# A nanobody against an anti-sigma factor antagonist

The target is an anti-sigma factor antagonist from an unclassified member of the Spirochaetota, possibly a single domain of the full protein. The binder is a 124-residue nanobody.

Target sequence: MEKITIQKAKNLIEIHINGNLNIHSIDLLENKFRDVLSESGLTNTIIVNCEKLDSIDSSGLGMLISLSKQTEKKEIDFYLYGLSRKISALFDISNLDKYFKIISEEEYRSLKE

Starting binder sequence: EVQLVESGGGLVQPGGSLRLSCAASGRTFDVSRVGWYRQAPGKGRELVAGIKVRRGKIGYADSVKGRFTISRDNAKNTLYLQMNSLRPEDTAVYYCAFRPRLLVNTPVSELTYWGQGTLVTVSS

The site on the target includes the loop from S40 to N44, a stretch from E72 to Y79 that runs from helix into strand, the region around K101, and a helix carrying E107 and L111. Numbering is sequential along each chain and follows no antibody scheme.

Every structure and binding outcome here is computed, and none is measured. Each mutant is built on the running best and compared with it, beginning with the starting design.

## 1. G59→Y

Problem: Binder G59, in CDR2, only grazes target G41 and L42. Does G59→Y leave predicted binding unchanged?

Solution: No, it drops sharply, and the mutant has no reliable pose. The target loop probably passes too close to admit a ring, or the binder needs glycine's flexibility here.

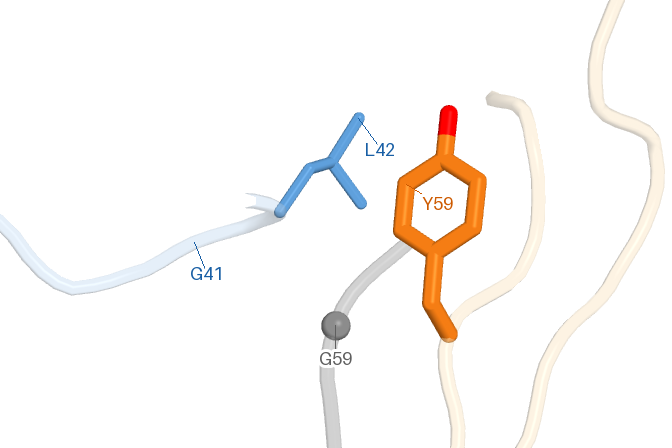
G59→Y beside target G41 and L42, with the old side chain gray, the new one orange and target residues blue. In every panel, a dashed line is a polar contact in that particular model; the discussion ignores those that don't recur across predictions.

## 2. T106→E

Problem: Binder T106, in CDR3, makes a backbone hydrogen bond to target K101. Does T106→E tend to improve or spoil modelled binding?

Solution: It spoils it badly, leaving no dependable complex. A negative charge might seem to suit a neighboring lysine, but the original contact runs through the backbone, whose shape the small, branched threonine may support.

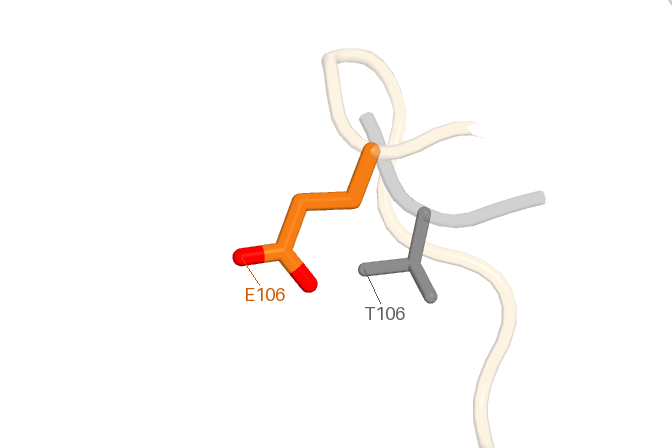
T106→E, with no target residue near enough to draw.

## 3. K57→E

Problem: Binder K57, in CDR2, hydrogen-bonds to the backbone of target E39 and rests against G41. Does K57→E enhance predicted binding?

Solution: Yes, and this mutant becomes the running best. E57 merely brushes target S40 and G41, so the contacts do not explain the gain. Reducing the positive charge of a CDR2 rich in lysine and arginine may help.

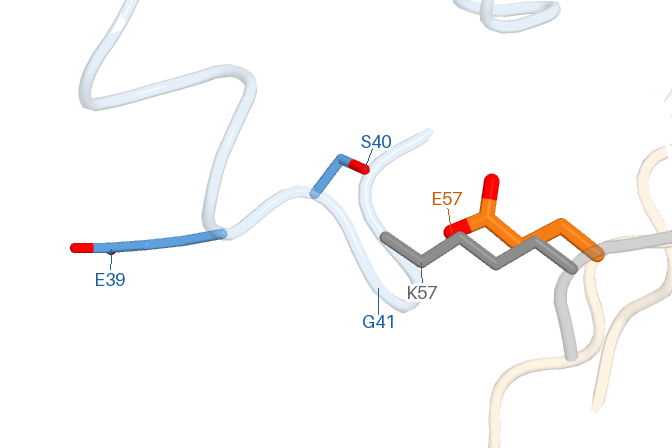
K57→E with target E39, S40 and G41.

## 4. L102→V

Problem: Binder L102, in CDR3, packs against target Y79 and K101. Would L102→V count as affinity-maturing in the predictions?

Solution: No, predicted affinity erodes, and L102 stays. V102 touches target D77 and K101 but loses Y79, while binder E46 forms a salt bridge with target K10. In this background, the shorter side chain may fall short of the tyrosine ring.

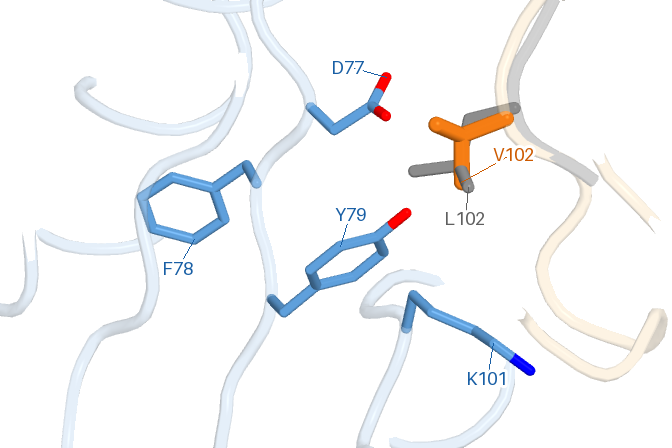
L102→V with target D77, F78, Y79 and K101.

## 5. R54→Y and V108→R

Problem: Binder R54, in CDR2, lies against target E75 and bonds to it through the backbone. Binder V108, in CDR3, nestles among target Y79, E107 and L111, with a backbone hydrogen bond to E107. Do R54→Y and V108→R leave computed binding unchanged?

Solution: No, it falls steeply, with no credible pose. Arginine may be a poor fit for valine's partly hydrophobic niche, but either replacement could be responsible.

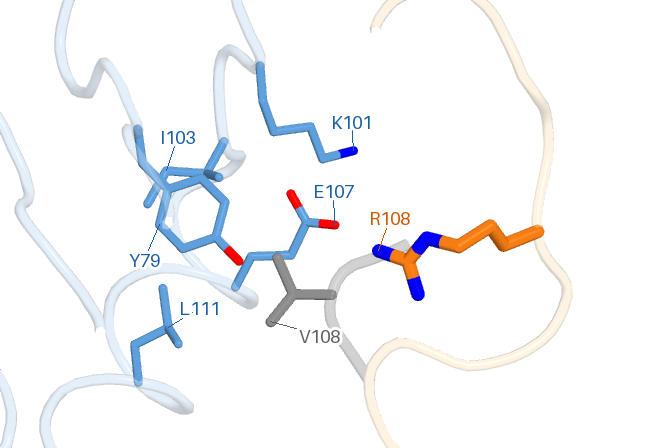
V108→R, laid onto the earlier design's pose, with target Y79, K101, I103, E107 and L111.

## 6. G59→M

Problem: In the running best, binder G59 just brushes target L42. Is G59→M expected to improve or spoil binding?

Solution: It is predicted to spoil it severely, and no convincing complex emerges. Flexible methionine fails as tyrosine does, suggesting that this position has little room for a side chain.

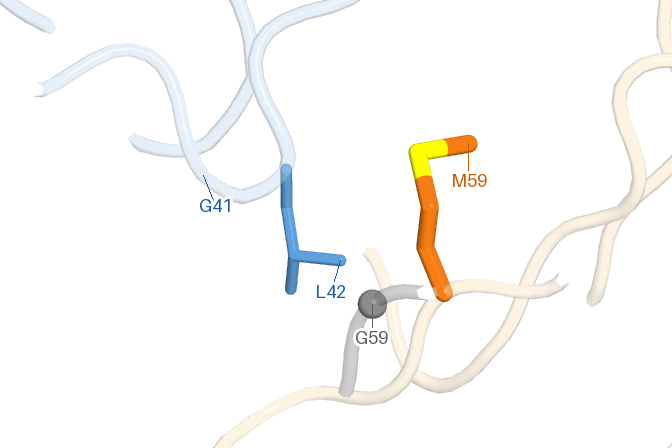
G59→M with target G41 and L42.

## 7. K52→H

Problem: Binder K52, in CDR2, hydrogen-bonds to the backbone of target T43 and packs against E75. Does K52→H enhance modelled binding?

Solution: No, it greatly reduces it, and the pose becomes uncertain. Histidine is shorter and usually neutral, so it probably cannot reach the backbone carbonyl or complement the nearby glutamate as lysine does.

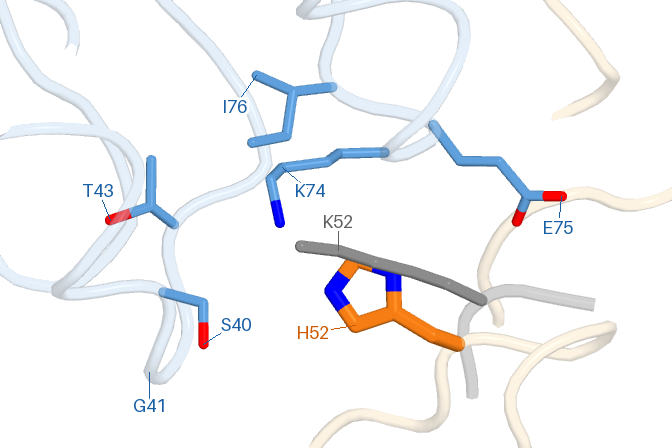
K52→H with target S40, G41, T43, K74, E75 and I76.

## 8. R33→F, R54→N and V108→F

Problem: Binder R33, in CDR1, touches target N44, hydrogen-bonds to the E75 backbone and forms a salt bridge with D77. Binder R54 holds target E75, and binder V108 meets target Y79, E107 and L111. Would R33→F, R54→N and V108→F together mature predicted affinity?

Solution: No, they erode it. F33 keeps only target N44. N54 retains its hold on target E75 and adds a hydrogen bond. F108 packs against target E107, S110 and L111 but gives up Y79 and the backbone bond. Losing the polar link to target D77 is a plausible cost, though no replacement is isolated.

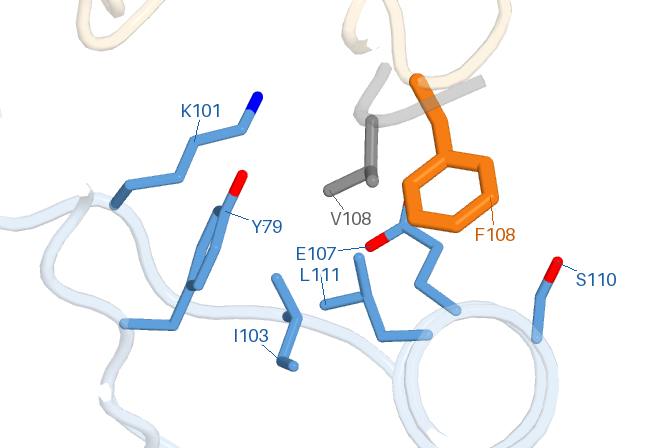
V108→F with target Y79, K101, I103, E107, S110 and L111.

## 9. S32→T

Problem: Binder S32, in CDR1, makes only glancing contact with target E75. Does S32→T leave predicted binding unchanged?

Solution: No, it goes up, and T32 joins E57 in the running best. Threonine packs against target E75, probably because its extra methyl group fills a small gap. Nearby, binder R33 and Y37 gain hydrogen bonds to target N44, although binder R99 loses its bond to target Y79.

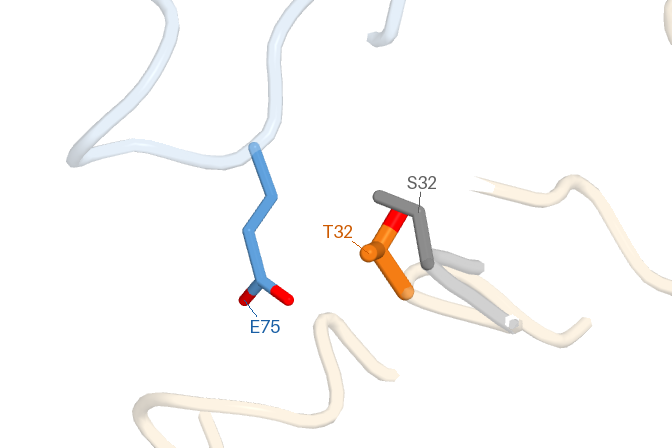
S32→T with target E75.

## 10. R33→T

Problem: Binder R33 now hydrogen-bonds to the backbones of target N44 and E75, packs against E75 and pairs with D77. Does R33→T tend to improve or spoil computed binding?

Solution: It spoils it badly. T33 hardly reaches target N44 and E75, and the link to D77 disappears. Binder V108 also loses its backbone bond to target E107. Threonine is polar, but seems too short to span this gap.

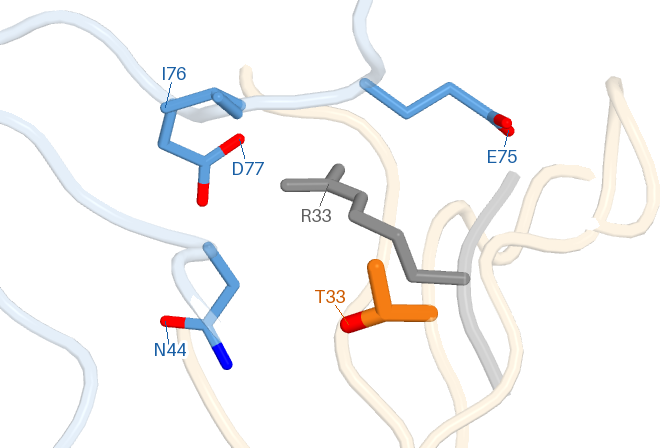
R33→T with target N44, E75, I76 and D77.

## 11. R55→T, R99→S and P100→L

Problem: Binder R55, in CDR2, makes a backbone hydrogen bond to target E75. In CDR3, binder R99 touches target N44 and forms a salt bridge with D77, while binder P100 has no lasting contact. Do R55→T, R99→S and P100→L enhance predicted binding?

Solution: Yes, and all three enter the running best. T55 keeps the backbone bond and adds a hydrogen bond to target E75, while S99 and L100 make no consistent contact. Elsewhere, binder E46 pairs with target K10 and binder R54 bonds to the target K73 backbone.

The threonine hydroxyl, the lower positive charge or a CDR3 freed from proline could each contribute. The salt bridge from R99 is evidently dispensable in this combination.

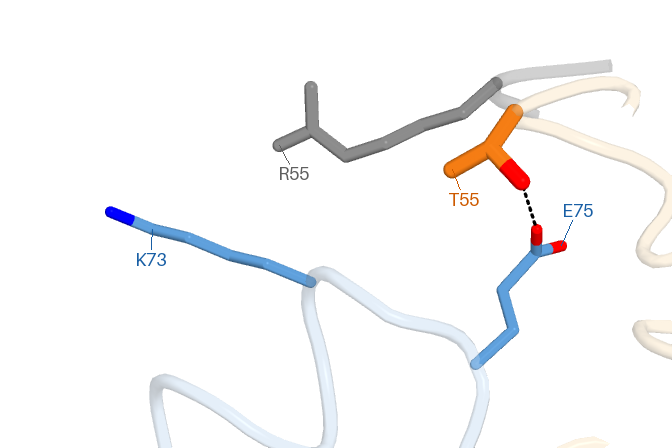
R55→T with target K73 and E75.

## 12. R33→H and L102→V

Problem: Binder R33 contacts target N44, the E75 backbone and, through a salt bridge, D77. Binder L102 lies against target D77, Y79 and K101. Would R33→H with L102→V be affinity-maturing in the predictions?

Solution: Yes, predicted affinity rises, and the running best takes both. H33 packs against target N44 and D77 and hydrogen-bonds to D77, a link that phenylalanine and threonine do not make. V102 keeps all of leucine's partners, including Y79, and binder Y37 bonds to target N44.

L102→V alone is unfavorable in mutant 4, so either histidine outweighs its cost or the changed surroundings now suit valine.

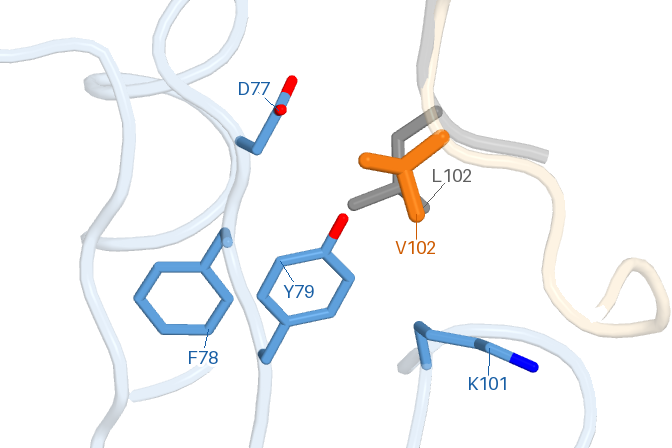
L102→V with target D77, F78, Y79 and K101.

## 13. H33→V, T55→Y and L100→E

Problem: Binder H33 packs against target N44 and bonds to D77, binder T55 bonds to target E75, and binder L100 skims target D77. Do H33→V, T55→Y and L100→E leave modelled binding unchanged?

Solution: No, it plunges, with no trustworthy pose. Valine cannot hydrogen-bond through its side chain, tyrosine adds bulk, and glutamate brings a like charge near target D77. Any of these could be the cause.

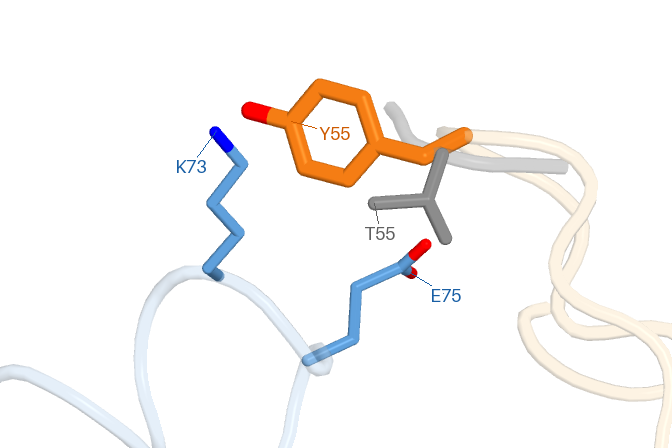
T55→Y with target K73 and E75.

## 14. T106→H

Problem: Binder T106 still makes its backbone bond to target K101. Is T106→H expected to improve or spoil binding?

Solution: It is predicted to spoil it severely, and the binder finds no settled position. Histidine and glutamate differ in charge yet both fail, which points to threonine's compact shape as a support for this part of CDR3.

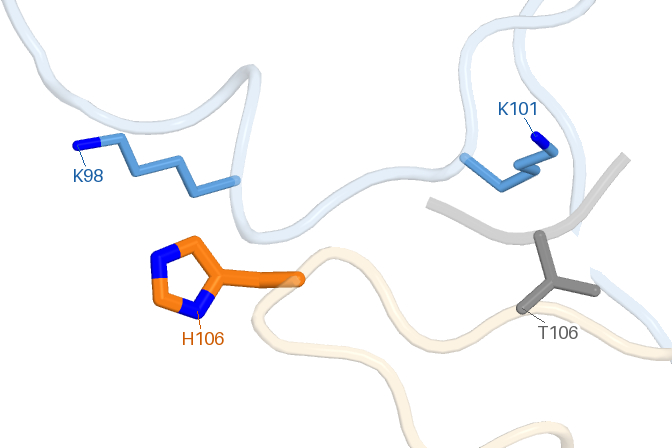
T106→H, laid onto the earlier design's pose, with target K98 and K101.

## 15. G59→R, V104→D and L111→I

Problem: Binder G59 grazes target G41 and L42. In CDR3, binder V104 packs against target K98, Y99 and F100 and makes a backbone bond to K101, while binder L111 lightly touches target Y79. Do G59→R, V104→D and L111→I enhance computed binding?

Solution: No, they reduce it drastically, leaving no reliable complex. Given mutants 1 and 6, replacing G59 may be enough. Aspartate may also be costly beside the target's aromatic residues, but the effects cannot be separated.

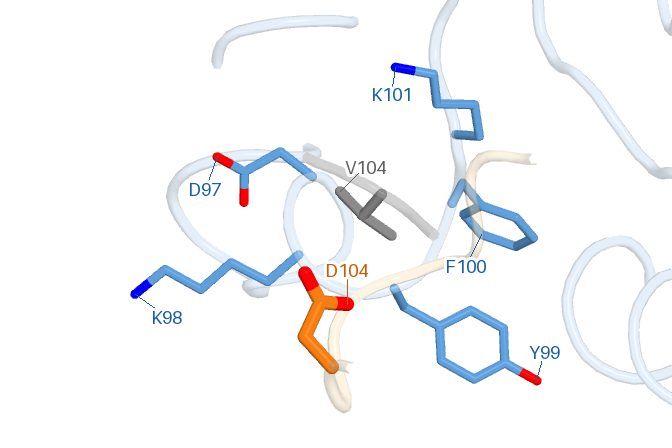
V104→D, laid onto the earlier design's pose, with target D97, K98, Y99, F100 and K101.

## 16. T32→S and E57→K

Problem: Binder T32 rests against target E75, and binder E57 brushes target S40 and G41. Would T32→S with E57→K mature predicted affinity?

Solution: No, it erodes heavily, and the pose is no longer dependable. This mutant undoes two replacements that each help separately. The starting design docks with both S32 and K57, so the later replacements may rely on T32, E57 or both.

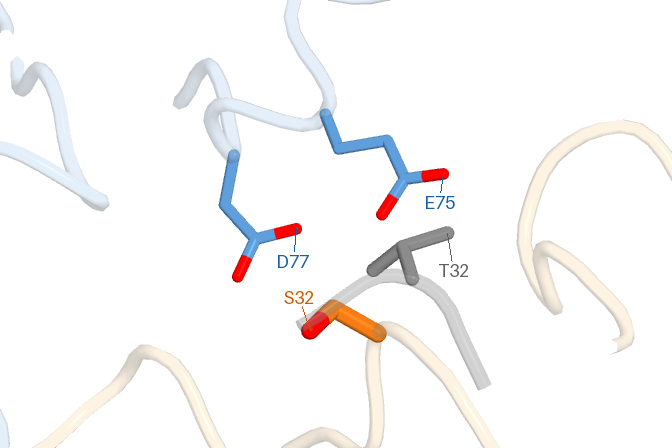
T32→S with target E75 and D77.

## 17. K52→M

Problem: Binder K52 bonds to the target T43 backbone and now packs against both N44 and E75. Does K52→M leave predicted binding unchanged?

Solution: No, it falls sharply, with no credible docking. Methionine has much of lysine's length and flexibility but lacks its charged amino group. Together with the histidine result, this suggests that both reach and a positive, hydrogen-bonding tip matter.

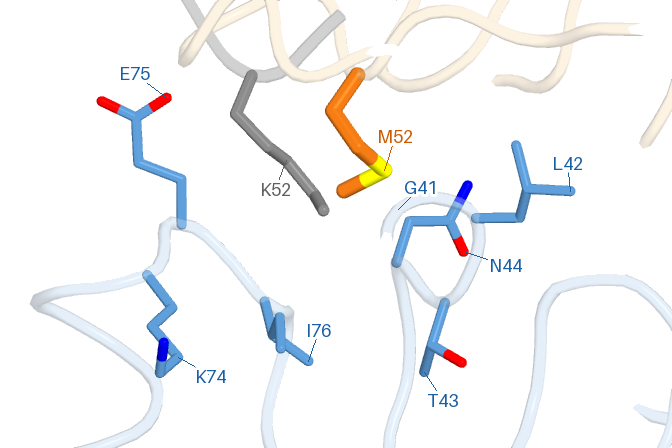
K52→M with target G41, L42, T43, N44, K74, E75 and I76.

## 18. T55→F

Problem: Binder T55 holds target E75 through both backbone and side chain. Does T55→F tend to improve or spoil modelled binding?

Solution: It spoils it badly, and no convincing pose remains. Arginine docks here without threonine's hydroxyl, so the missing bond is unlikely to be the whole reason. A rigid aromatic ring probably suits this polar turn poorly, which would also fit mutant 13.

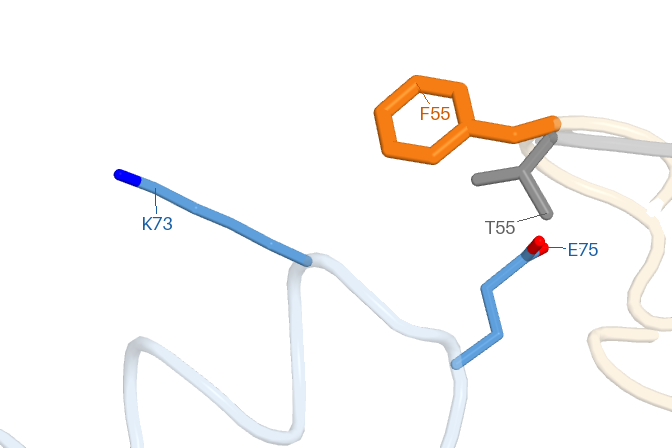
T55→F, laid onto the earlier design's pose, with target K73 and E75.

## 19. K52→Y, E57→H and L100→F

Problem: Binder K52 contacts target T43, N44 and E75. Binder E57 skims target S40 and G41, and binder L100 skims target D77. Do K52→Y, E57→H and L100→F enhance predicted binding?

Solution: No, they greatly reduce it, and the complex is uncertain. Losing K52 is the likeliest cause, since its single replacements also fail, so little can be learned about the other two positions.

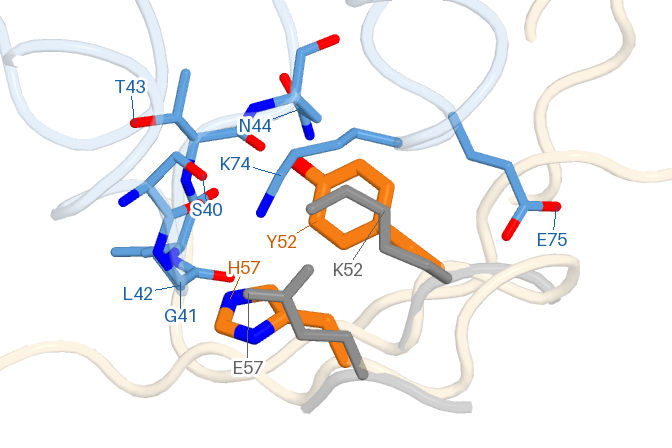
K52→Y and E57→H, laid onto the earlier design's pose, with target S40, G41, L42, T43, N44, K74 and E75.

## What this target wants from a binder

The overall best is mutant 12, which carries S32→T, R33→H, R55→T, K57→E, R99→S, P100→L and L102→V. It is predicted to bind far better than the starting design, with a confidently modelled interface.

Final binder sequence: EVQLVESGGGLVQPGGSLRLSCAASGRTFDVTHVGWYRQAPGKGRELVAGIKVRTGEIGYADSVKGRFTISRDNAKNTLYLQMNSLRPEDTAVYYCAFSLRVLVNTPVSELTYWGQGTLVTVSS

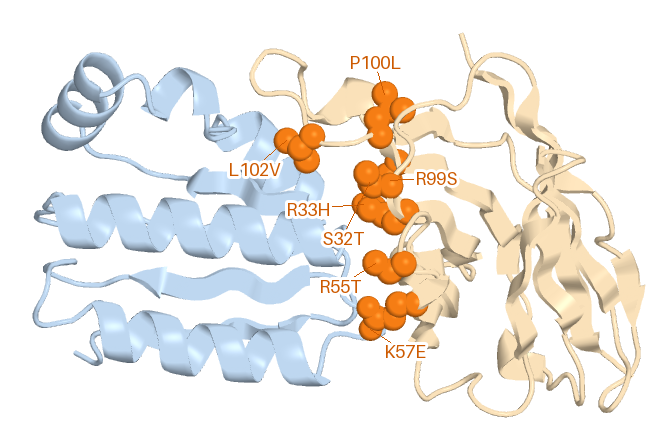
The whole final complex, with the target pale blue, the binder pale orange and side chains that differ from the start as orange spheres.

The predictions favor a polar grip around target E75 and D77. Binder residues 53 to 55 hold target E75 through their backbone, with compact threonines at 32 and 55 adding packing and a hydrogen bond. Binder position 33 seems to need a donor that reaches target D77, such as histidine or arginine. Binder position 52 favors lysine, which reaches the target T43 backbone. From the framework, binder Y37, E46 and L47 meet target N44, K10, and N11 with L42, respectively.

In CDR3, the favored design uses binder valines at 102, 104 and 108 against the target surface around Y79, F100 and L111. Backbone bonds to target K101 and E107 secure the loop, with threonine preferred at binder position 106. Near the target's S40 to L42 loop, the predictions favor glycine at binder position 59 and glutamate over lysine at 57.

They disfavor bulky side chains at binder position 59, aromatic rings at 55, short side chains at 33, and loss of binder K52 or T106. Charges at binder positions 104 and 108 are also suspect, though they appear only alongside other replacements.